Side-chain preferences of a minibinder against ribosomal RNA large subunit methyltransferase H

A protein surface made of loops and short stretches of strand and helix poses a mixed chemical problem. Its polar groups need new partners when water is displaced, while the aliphatic side chains between them call for a close fit. The site considered here, on ribosomal RNA large subunit methyltransferase H, was of this kind. All structures were predicted, and all outcomes were calculated from their interfaces rather than measured.

Target sequence: MRINLIAIGKKMPDWITHGIEHYKKQLPKNYNFTITVLESQNRKSISAENTKNLEEKLILDAASGSTLLIAFDELGKQQSSKELSKSIEKWQLEGESVAMIIGGADGLSSELKQKCNLIWSLSNLTLTHSMARLLLVEQLYRGHSLMTNHPYHRS

Starting minibinder, 94 residues: SGELDREVERVRERIRKLKKKLKDEDEVRFSIVTAVYEEDKKGKLERRIERQNFIGKAKDAFEGAFEYLENYRKENGGIKRVRIKFHYRIEKKN

Here is the predicted structure of the unmutated complex.
């Protein structure tokens, strides 16, 4: 199994960067977890649509070796932590190569979402892209703790 | 190859099981993702990804997916190392 978090935008508050590393360190080595951070294409001289088209190309190039593409969008299907844990277990058994995709400030293009295998939501709450990244890494760790019955999942 | 035949049959069985759970008029998106493993000139194992989607009414998506898998098996008999993944989502229950 592989899990690659593909995210748009390199600038994050330091506390979020430290939080992501805190949970990333605790993930099992057999997740082969990586984070691919791509430059935001948002510029004054180009439209939001052109921005998303440029970002789509970068995202698809970064995901080219993956067998499962999951777009994270607020209107996507919600997953409980238990459902995520079961999905991770299935991915381990099947040897899935997973790309988890979080867009920039303008979100993901409709065309990119159409190319993704799944469209999921982290929450009904509106999240900043930085918070979405932190929450996703935390939920991967929580999913691991559920599979192993580690005390963390109760917190 | 034998591995391709086994992968196609495994995926066909998963699709048959899903067919029992859906109505013909349910709106779906099916994805068949094929990973072909080949050695490069340096002996390093490389993976090539092929993606095929079937979108619309479940009846049509099932027919398309089964036809695609059968044609893939016929046209790609030389492939020695392959994995085929099947992913789906339900766009609308009817």
């Amino acid at each position: 199994m592989r899990i690659n978090l593909i995210a748009i935008g390199k600038k994050m508050p330091d506390w979020i960067t430290h939080g992501i590393e805190h949970y990333k360190k605790q993930l099992p080595k057999n997740y082969n977890f990586t984070i691919t951070v791509l430059e935001s294409q948002n510029r004054k001289s180009i439209s939001a649509e052109n921005t998303k088209n440029l970002e789509e190309k970068l995202i698809l190039d970064a995901a080219s070796g993956s067998t499962l593409l999951i777009a994270f969008d607020e209107l996507g299907k919600q997953q409980s932590s238990k459902e995520l844990s079961k999905s991770i277990e299935k991915w381990q058994l099947e040897g899935e190569s997973v790309a988890m995709i979080i867009g920039g400030a303008d979100g993901l293009s409709s065309e990119l979402k159409q190319k993704c295998n799944l469209i999921w939501s982290l929450s009904n709450l509106t999240l900043t892209h930085s918070m979405a990244r932190l929450l996703l890494v935390e939920q991967l760790y929580r999913g691991h703790s559920l599979m192993t019955n580690h005390p963390y999942h109760r917190s | 190859s034998g591995e391709l035949d086994r992968e196609v049959e495994r995926v066909r069985e998963r699709i048959r099981k899903l067919k029992k759970k859906l109505k013909d008029e349910d709106e779906v998106r099916f994805s068949i993702v094929t990973a072909v493993y080949e050695e490069d000139k340096k002996g390093k194992l490389e993976r090539r990804i092929e993606r095929q989607n079937f979108i619309g009414k479940a009846k049509d998506a099932f027919e398309g997916a089964f036809e695609y898998l059968e044609n893939y098996r016929k046209e790609n008999g030389g492939i020695k190392r392959v994995r085929i993944k099947f992913h789906y989502r339900i766009e609308k229950k009817n």

The binder met the target mainly through three strands. The first carried Arg29, Ser31 and Val33, the second Arg47, Ile49 and Arg51, and the third Lys85, His87 and Arg89, while a helix contributed Arg14. Each design was made from, and compared with, the best one so far, called the parent.

The R47K edit was favored by the calculation. Binder Arg47 had hydrogen-bonded to the backbone of target Gly65 while lying near the like charge of target Arg2. Lysine kept the bond without that close approach, which probably eased repulsion. This design became the parent.

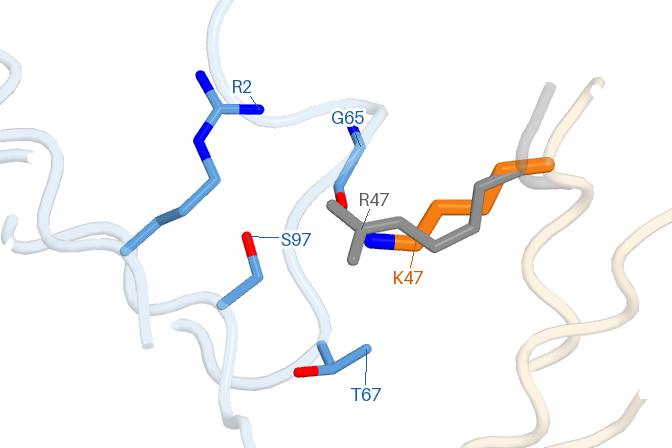
R47K near target Arg2, Gly65 and Thr67, with the old side chain in gray, the new one in orange and target residues in blue. Dashes in these pictures mark polar contacts in a single prediction; a bond that most other predictions lack is treated as absent in the text.

R29P+R89Y was strongly disfavored. In the parent, binder Arg29 bonded to the backbone of target Gln114, and binder Arg89 to that of target Cys116 and Asn117. The variant could not be placed reliably, so its contacts were unknown. Proline generally fits strands poorly, but the blame could not be assigned to either edit.

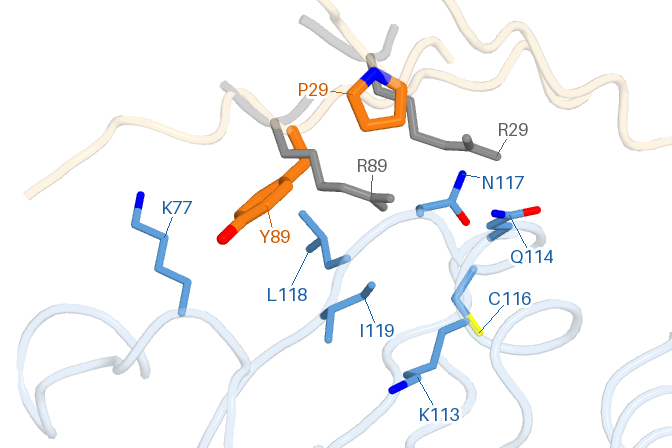
R29P+R89Y beside target Lys77, Gln114, Cys116, Asn117 and Ile119.

The calculation also strongly disfavored R14E+V33F. Binder Arg14 had formed a salt bridge with target Glu94, despite nearby target Lys90, and binder Val33 had rested against target Thr67. No dependable binding geometry emerged. Charge reversal opposite Glu94 and crowding by the phenyl ring were both plausible causes.

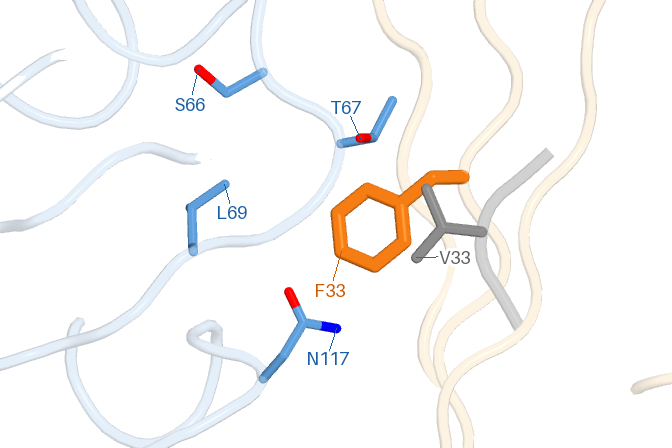
V33F with target Ser66, Thr67, Leu69 and Asn117.

R51K was disfavored by a wide margin. Binder Arg51 had bonded to the backbone of target Ser66 and lain against target Leu69, and with lysine the position of the binder became uncertain. Since the charge was unchanged, the result suggested a need for arginine's reach or its broad, hydrogen-donating guanidinium group.

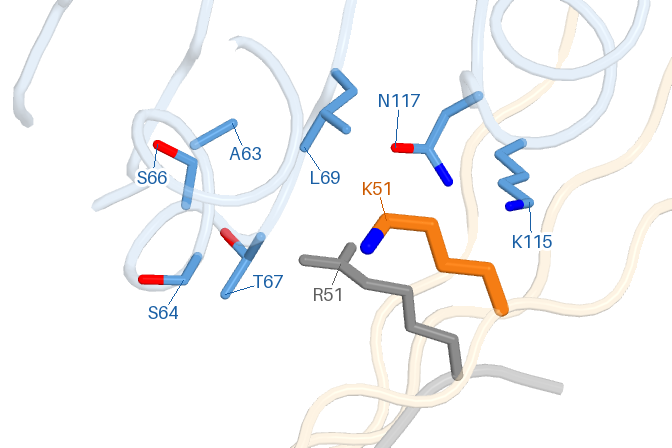
R51K among target Ala63, Ser64, Ser66 and Leu69.

Y88E, on the third strand, was disfavored. Tyrosine and glutamate alike only grazed target Leu118. The neighboring binder Arg89 exchanged its backbone bond with target Asn117 for one with target Lys113, while settling against Asn117. These contacts did not clearly explain the result.

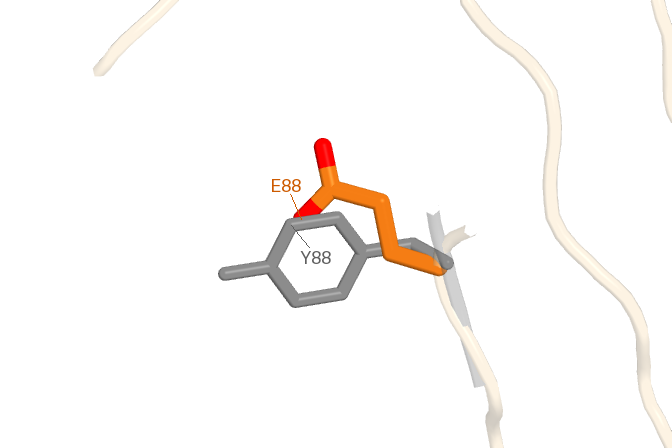
Y88E, with no target residue near enough to be drawn.

The calculation disfavored R89L. Leucine, whose side chain cannot donate hydrogen bonds, lost arginine's links to the backbone of target Cys116 and Asn117, and touched target Lys77 instead of Ile119. Binder Arg29 took up contacts with target Lys113, Cys116 and Ile119, while binder His87 lost its bond to target Glu96. The rearrangement apparently fell short of replacing what was lost.

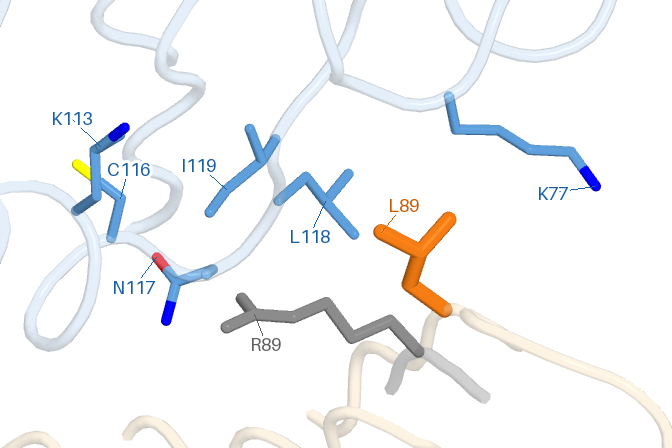
R89L with target Lys77, Cys116, Asn117 and Ile119.

V33I+K47L was likewise disfavored. Binder Ile33 met target Thr67 as valine had, but Leu47 merely brushed target Gly65, where lysine had made a hydrogen bond. Binder His87 also lost its bond to the Thr67 backbone. The missing bonds offered a likely explanation, although the edits were not separated.

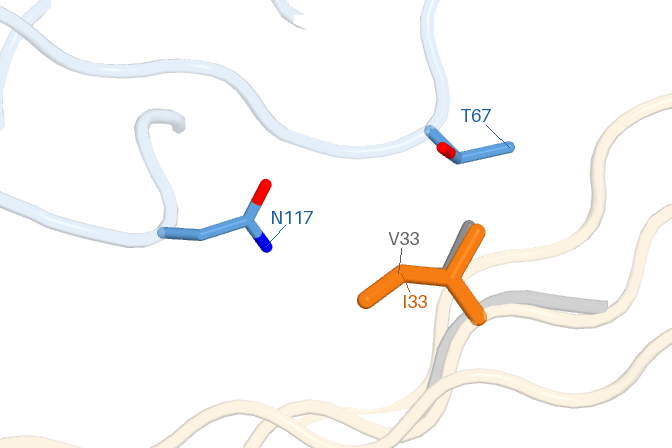
V33I next to target Thr67 and Asn117.

S31T+I49Y was heavily disfavored. Binder Ser31 had hydrogen-bonded to target Asn117, and binder Ile49 had covered target Gly65. The variant gave no trustworthy model of the complex. Both edits added bulk, and either might have disturbed a close fit. The parent still carried R47K alone.

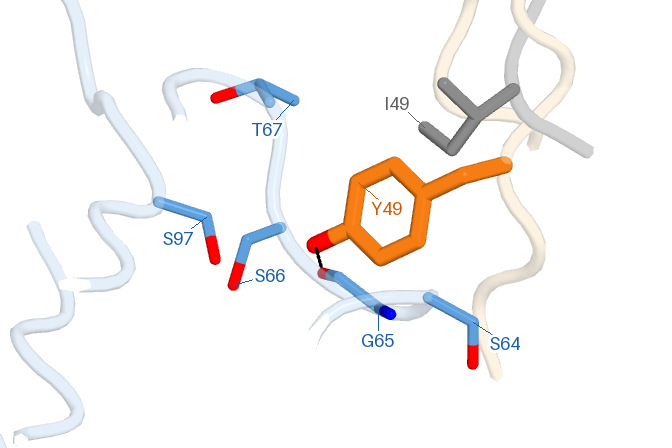
I49Y beside target Ser64, Gly65, Ser66 and Thr67.

R14K+R89M was favored by the calculation, and both edits were carried forward. Binder Lys14 kept the salt bridge to target Glu94 without crowding the charge of target Lys90. Binder Met89 traded arginine's backbone bonds for contact with target Lys77, Leu118 and Ile119. Binder Arg29 gained bonds to the backbone of target Lys113 and Cys116 and leaned on Ile119, while binder His87 lost its bond to target Glu96.

The same shifts at Arg29 and His87 had accompanied R89L, so they were unlikely to account for the gain alone. Flexible methionine may have fitted the target strand better than branched leucine, or Lys14 may have relieved repulsion, but neither edit was tested by itself.

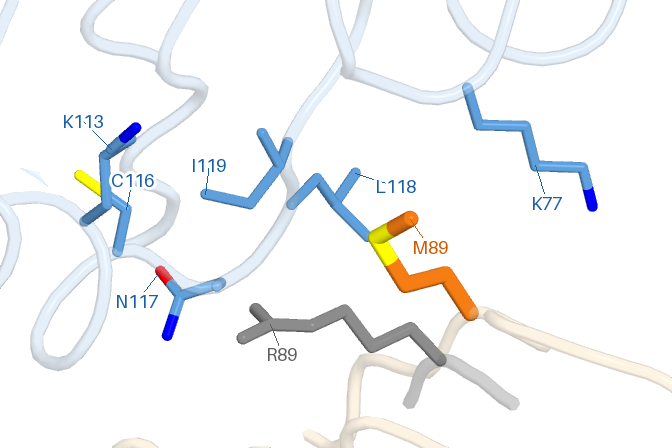
R89M with target Lys77, Leu118 and Ile119.

The calculation strongly disfavored R29F+I90V. Phenylalanine could not supply the side-chain bonds that binder Arg29 now made to target Lys113 and Cys116, whereas binder Ile90 had only skimmed target Lys77. This made position 29 the likelier cause, but the predicted arrangement was too uncertain to show new contacts.

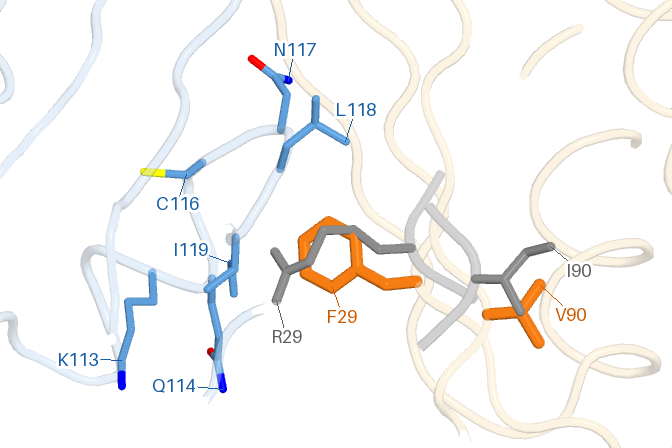
R29F+I90V with target Lys113, Gln114, Cys116 and Ile119.

R29V+R51L was also strongly disfavored. It removed both the bonds of binder Arg29 and those of binder Arg51, which in this parent reached the backbone of target Ala63 and Ser66. The variant had no reliable placement, plausibly because shorter hydrocarbon side chains offered nothing to the target's carbonyl groups.

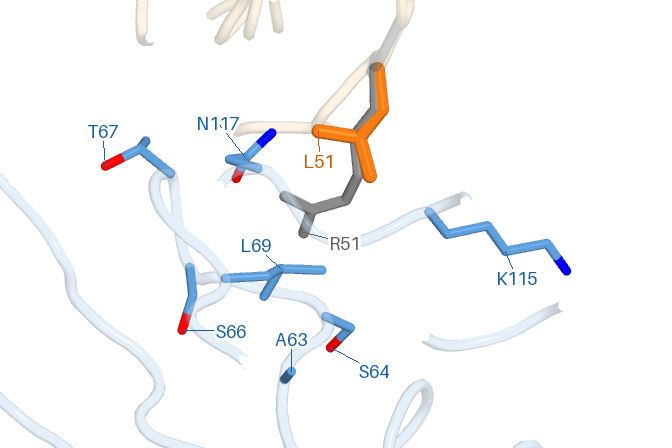
R51L, with the variant laid onto the parent's pose, near target Ala63, Ser66 and Leu69.

S31T+I49T was disfavored by a large margin. Binder Ser31 had both touched and bonded to target Asn117, and binder Ile49 had lain over target Gly65, but no credible complex showed what replaced these contacts. The threonine shared with S31T+I49Y might explain both results, as might the loss of isoleucine in both.

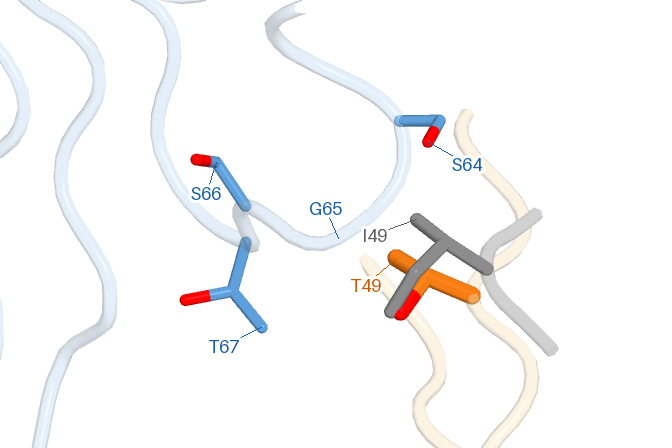
I49T beside the target loop from Ser64 to Thr67.

The calculation favored F30L+M89Q, which became the parent. Binder Gln89 stayed against target Lys77 and replaced methionine's nonpolar contacts at target Leu118 and Ile119 with a hydrogen bond to the Ile119 backbone. Binder Asn53 gained a bond to the backbone of target Lys115, and binder Ile55 came against target Gln114. An amide with roughly methionine's reach seemed well suited to the target strand. Binder position 30 made no persistent target contact before or after, but an indirect contribution from leucine could not be excluded.

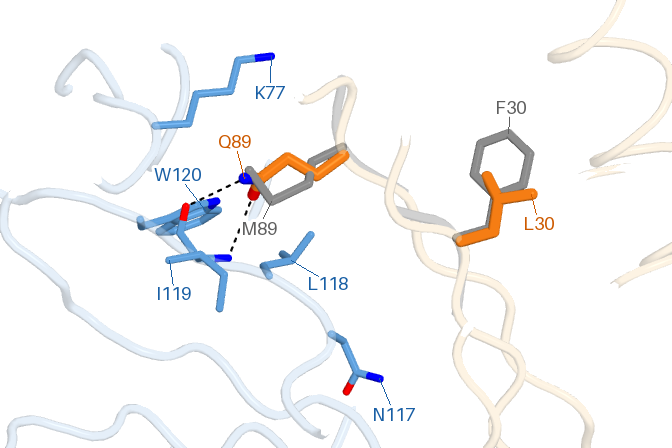
F30L+M89Q with target Lys77, Leu118, Ile119 and Trp120.

D5Y+H87R was heavily disfavored. Neither residue at binder position 5, in the helix, engaged the target steadily. Binder Arg87 kept histidine's contacts with target Thr67 and Leu68, lost that with Asn117 and formed a salt bridge with Glu96. Meanwhile binder Lys47 and Ile49 released target Gly65, and binder Lys85 lost its bond to the backbone of target Glu94. The longer arginine may have displaced the sheet, though its effect was not isolated.

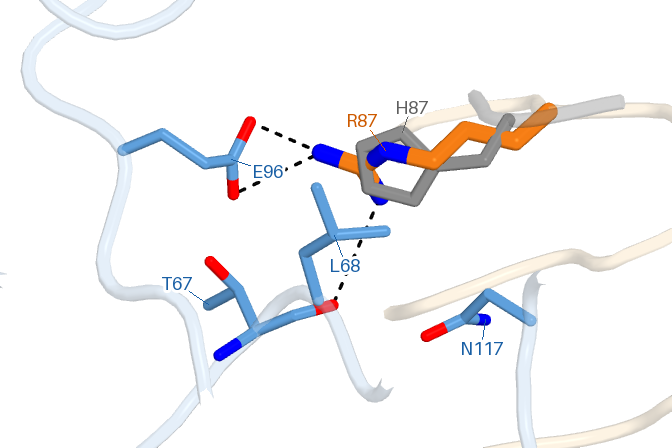
H87R among target Thr67, Leu68, Glu96 and Asn117.

R29Y was strongly disfavored by the calculation. Binder Tyr29 retained arginine's contacts with target Lys113, Cys116 and Ile119, and added a backbone bond to Gln114 and close contact with Cys116 and Asn117. However, binder Asn53 lost its bond to target Lys115, and binder Gln89 shifted from target Lys77 to Leu118. The contacts did not readily explain so large a penalty.

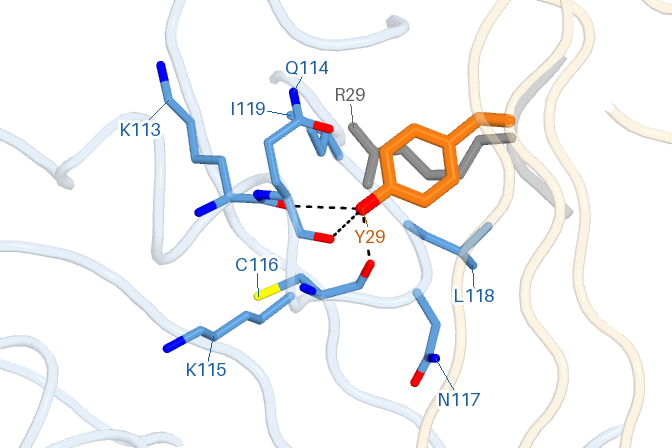
R29Y along target residues Lys113 to Ile119.

The calculation strongly disfavored V33Y+R51I. Binder Tyr33 still met target Thr67, but Ile51 touched target Lys115 in place of arginine's contacts with Ala63, Ser64, Ser66 and Leu69. Binder Lys47 and Ile49 lost target Gly65, and binder Asn53 lost its bond to Lys115. New contacts from binder Arg29 to target Asn117, and from binder Lys85 to target Thr67 and Glu96, apparently could not offset the loosening of the second strand.

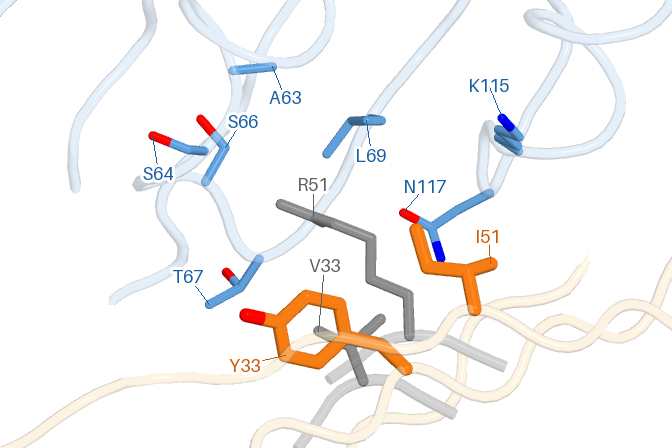
V33Y+R51I with target Ala63, Ser66, Thr67, Leu69 and Lys115.

The best design overall was therefore R14K+F30L+R47K+R89Q relative to the start, over which it was strongly favored, and its interface was predicted with confidence.

Final sequence: SGELDREVERVREKIRKLKKKLKDEDEVRLSIVTAVYEEDKKGKLEKRIERQNFIGKAKDAFEGAFEYLENYRKENGGIKRVRIKFHYQIEKKN

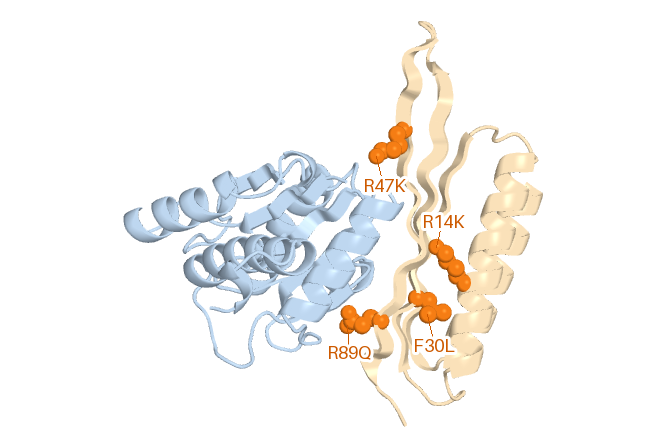
The final complex, with the target in pale blue, the binder in pale orange and side chains that differ from the start as orange spheres.

Taken together, the predictions favored a binder whose polar side chains reached the target's backbone. Arginine suited binder position 29, facing target Lys113 and Cys116, and position 51, facing target Ala63, Ser64 and Ser66. Lysine was preferred at position 47, near target Gly65 and Arg2. Binder Asn53, Lys85 and His87 supplied further backbone bonds. At position 89, the retained side chains were all long and flexible enough to reach target Ile119, with glutamine, alongside Leu30, ranking highest. Around these, the best design kept a small polar Ser31 at target Asn117, and aliphatic Val33, Ile49 and Ile55 against target Thr67, Gly65 and Gln114, respectively.

Predicted binding suffered with the single edits R29Y, R51K, Y88E and R89L. Paired edits argued less directly against larger residues at binder positions 31, 33 and 87, an acid at 14, a nonpolar residue at 47 and replacement of Ile49. New salt bridges to target Glu96 did not rescue designs that had lost their modelled hold on the loop at target Gly65.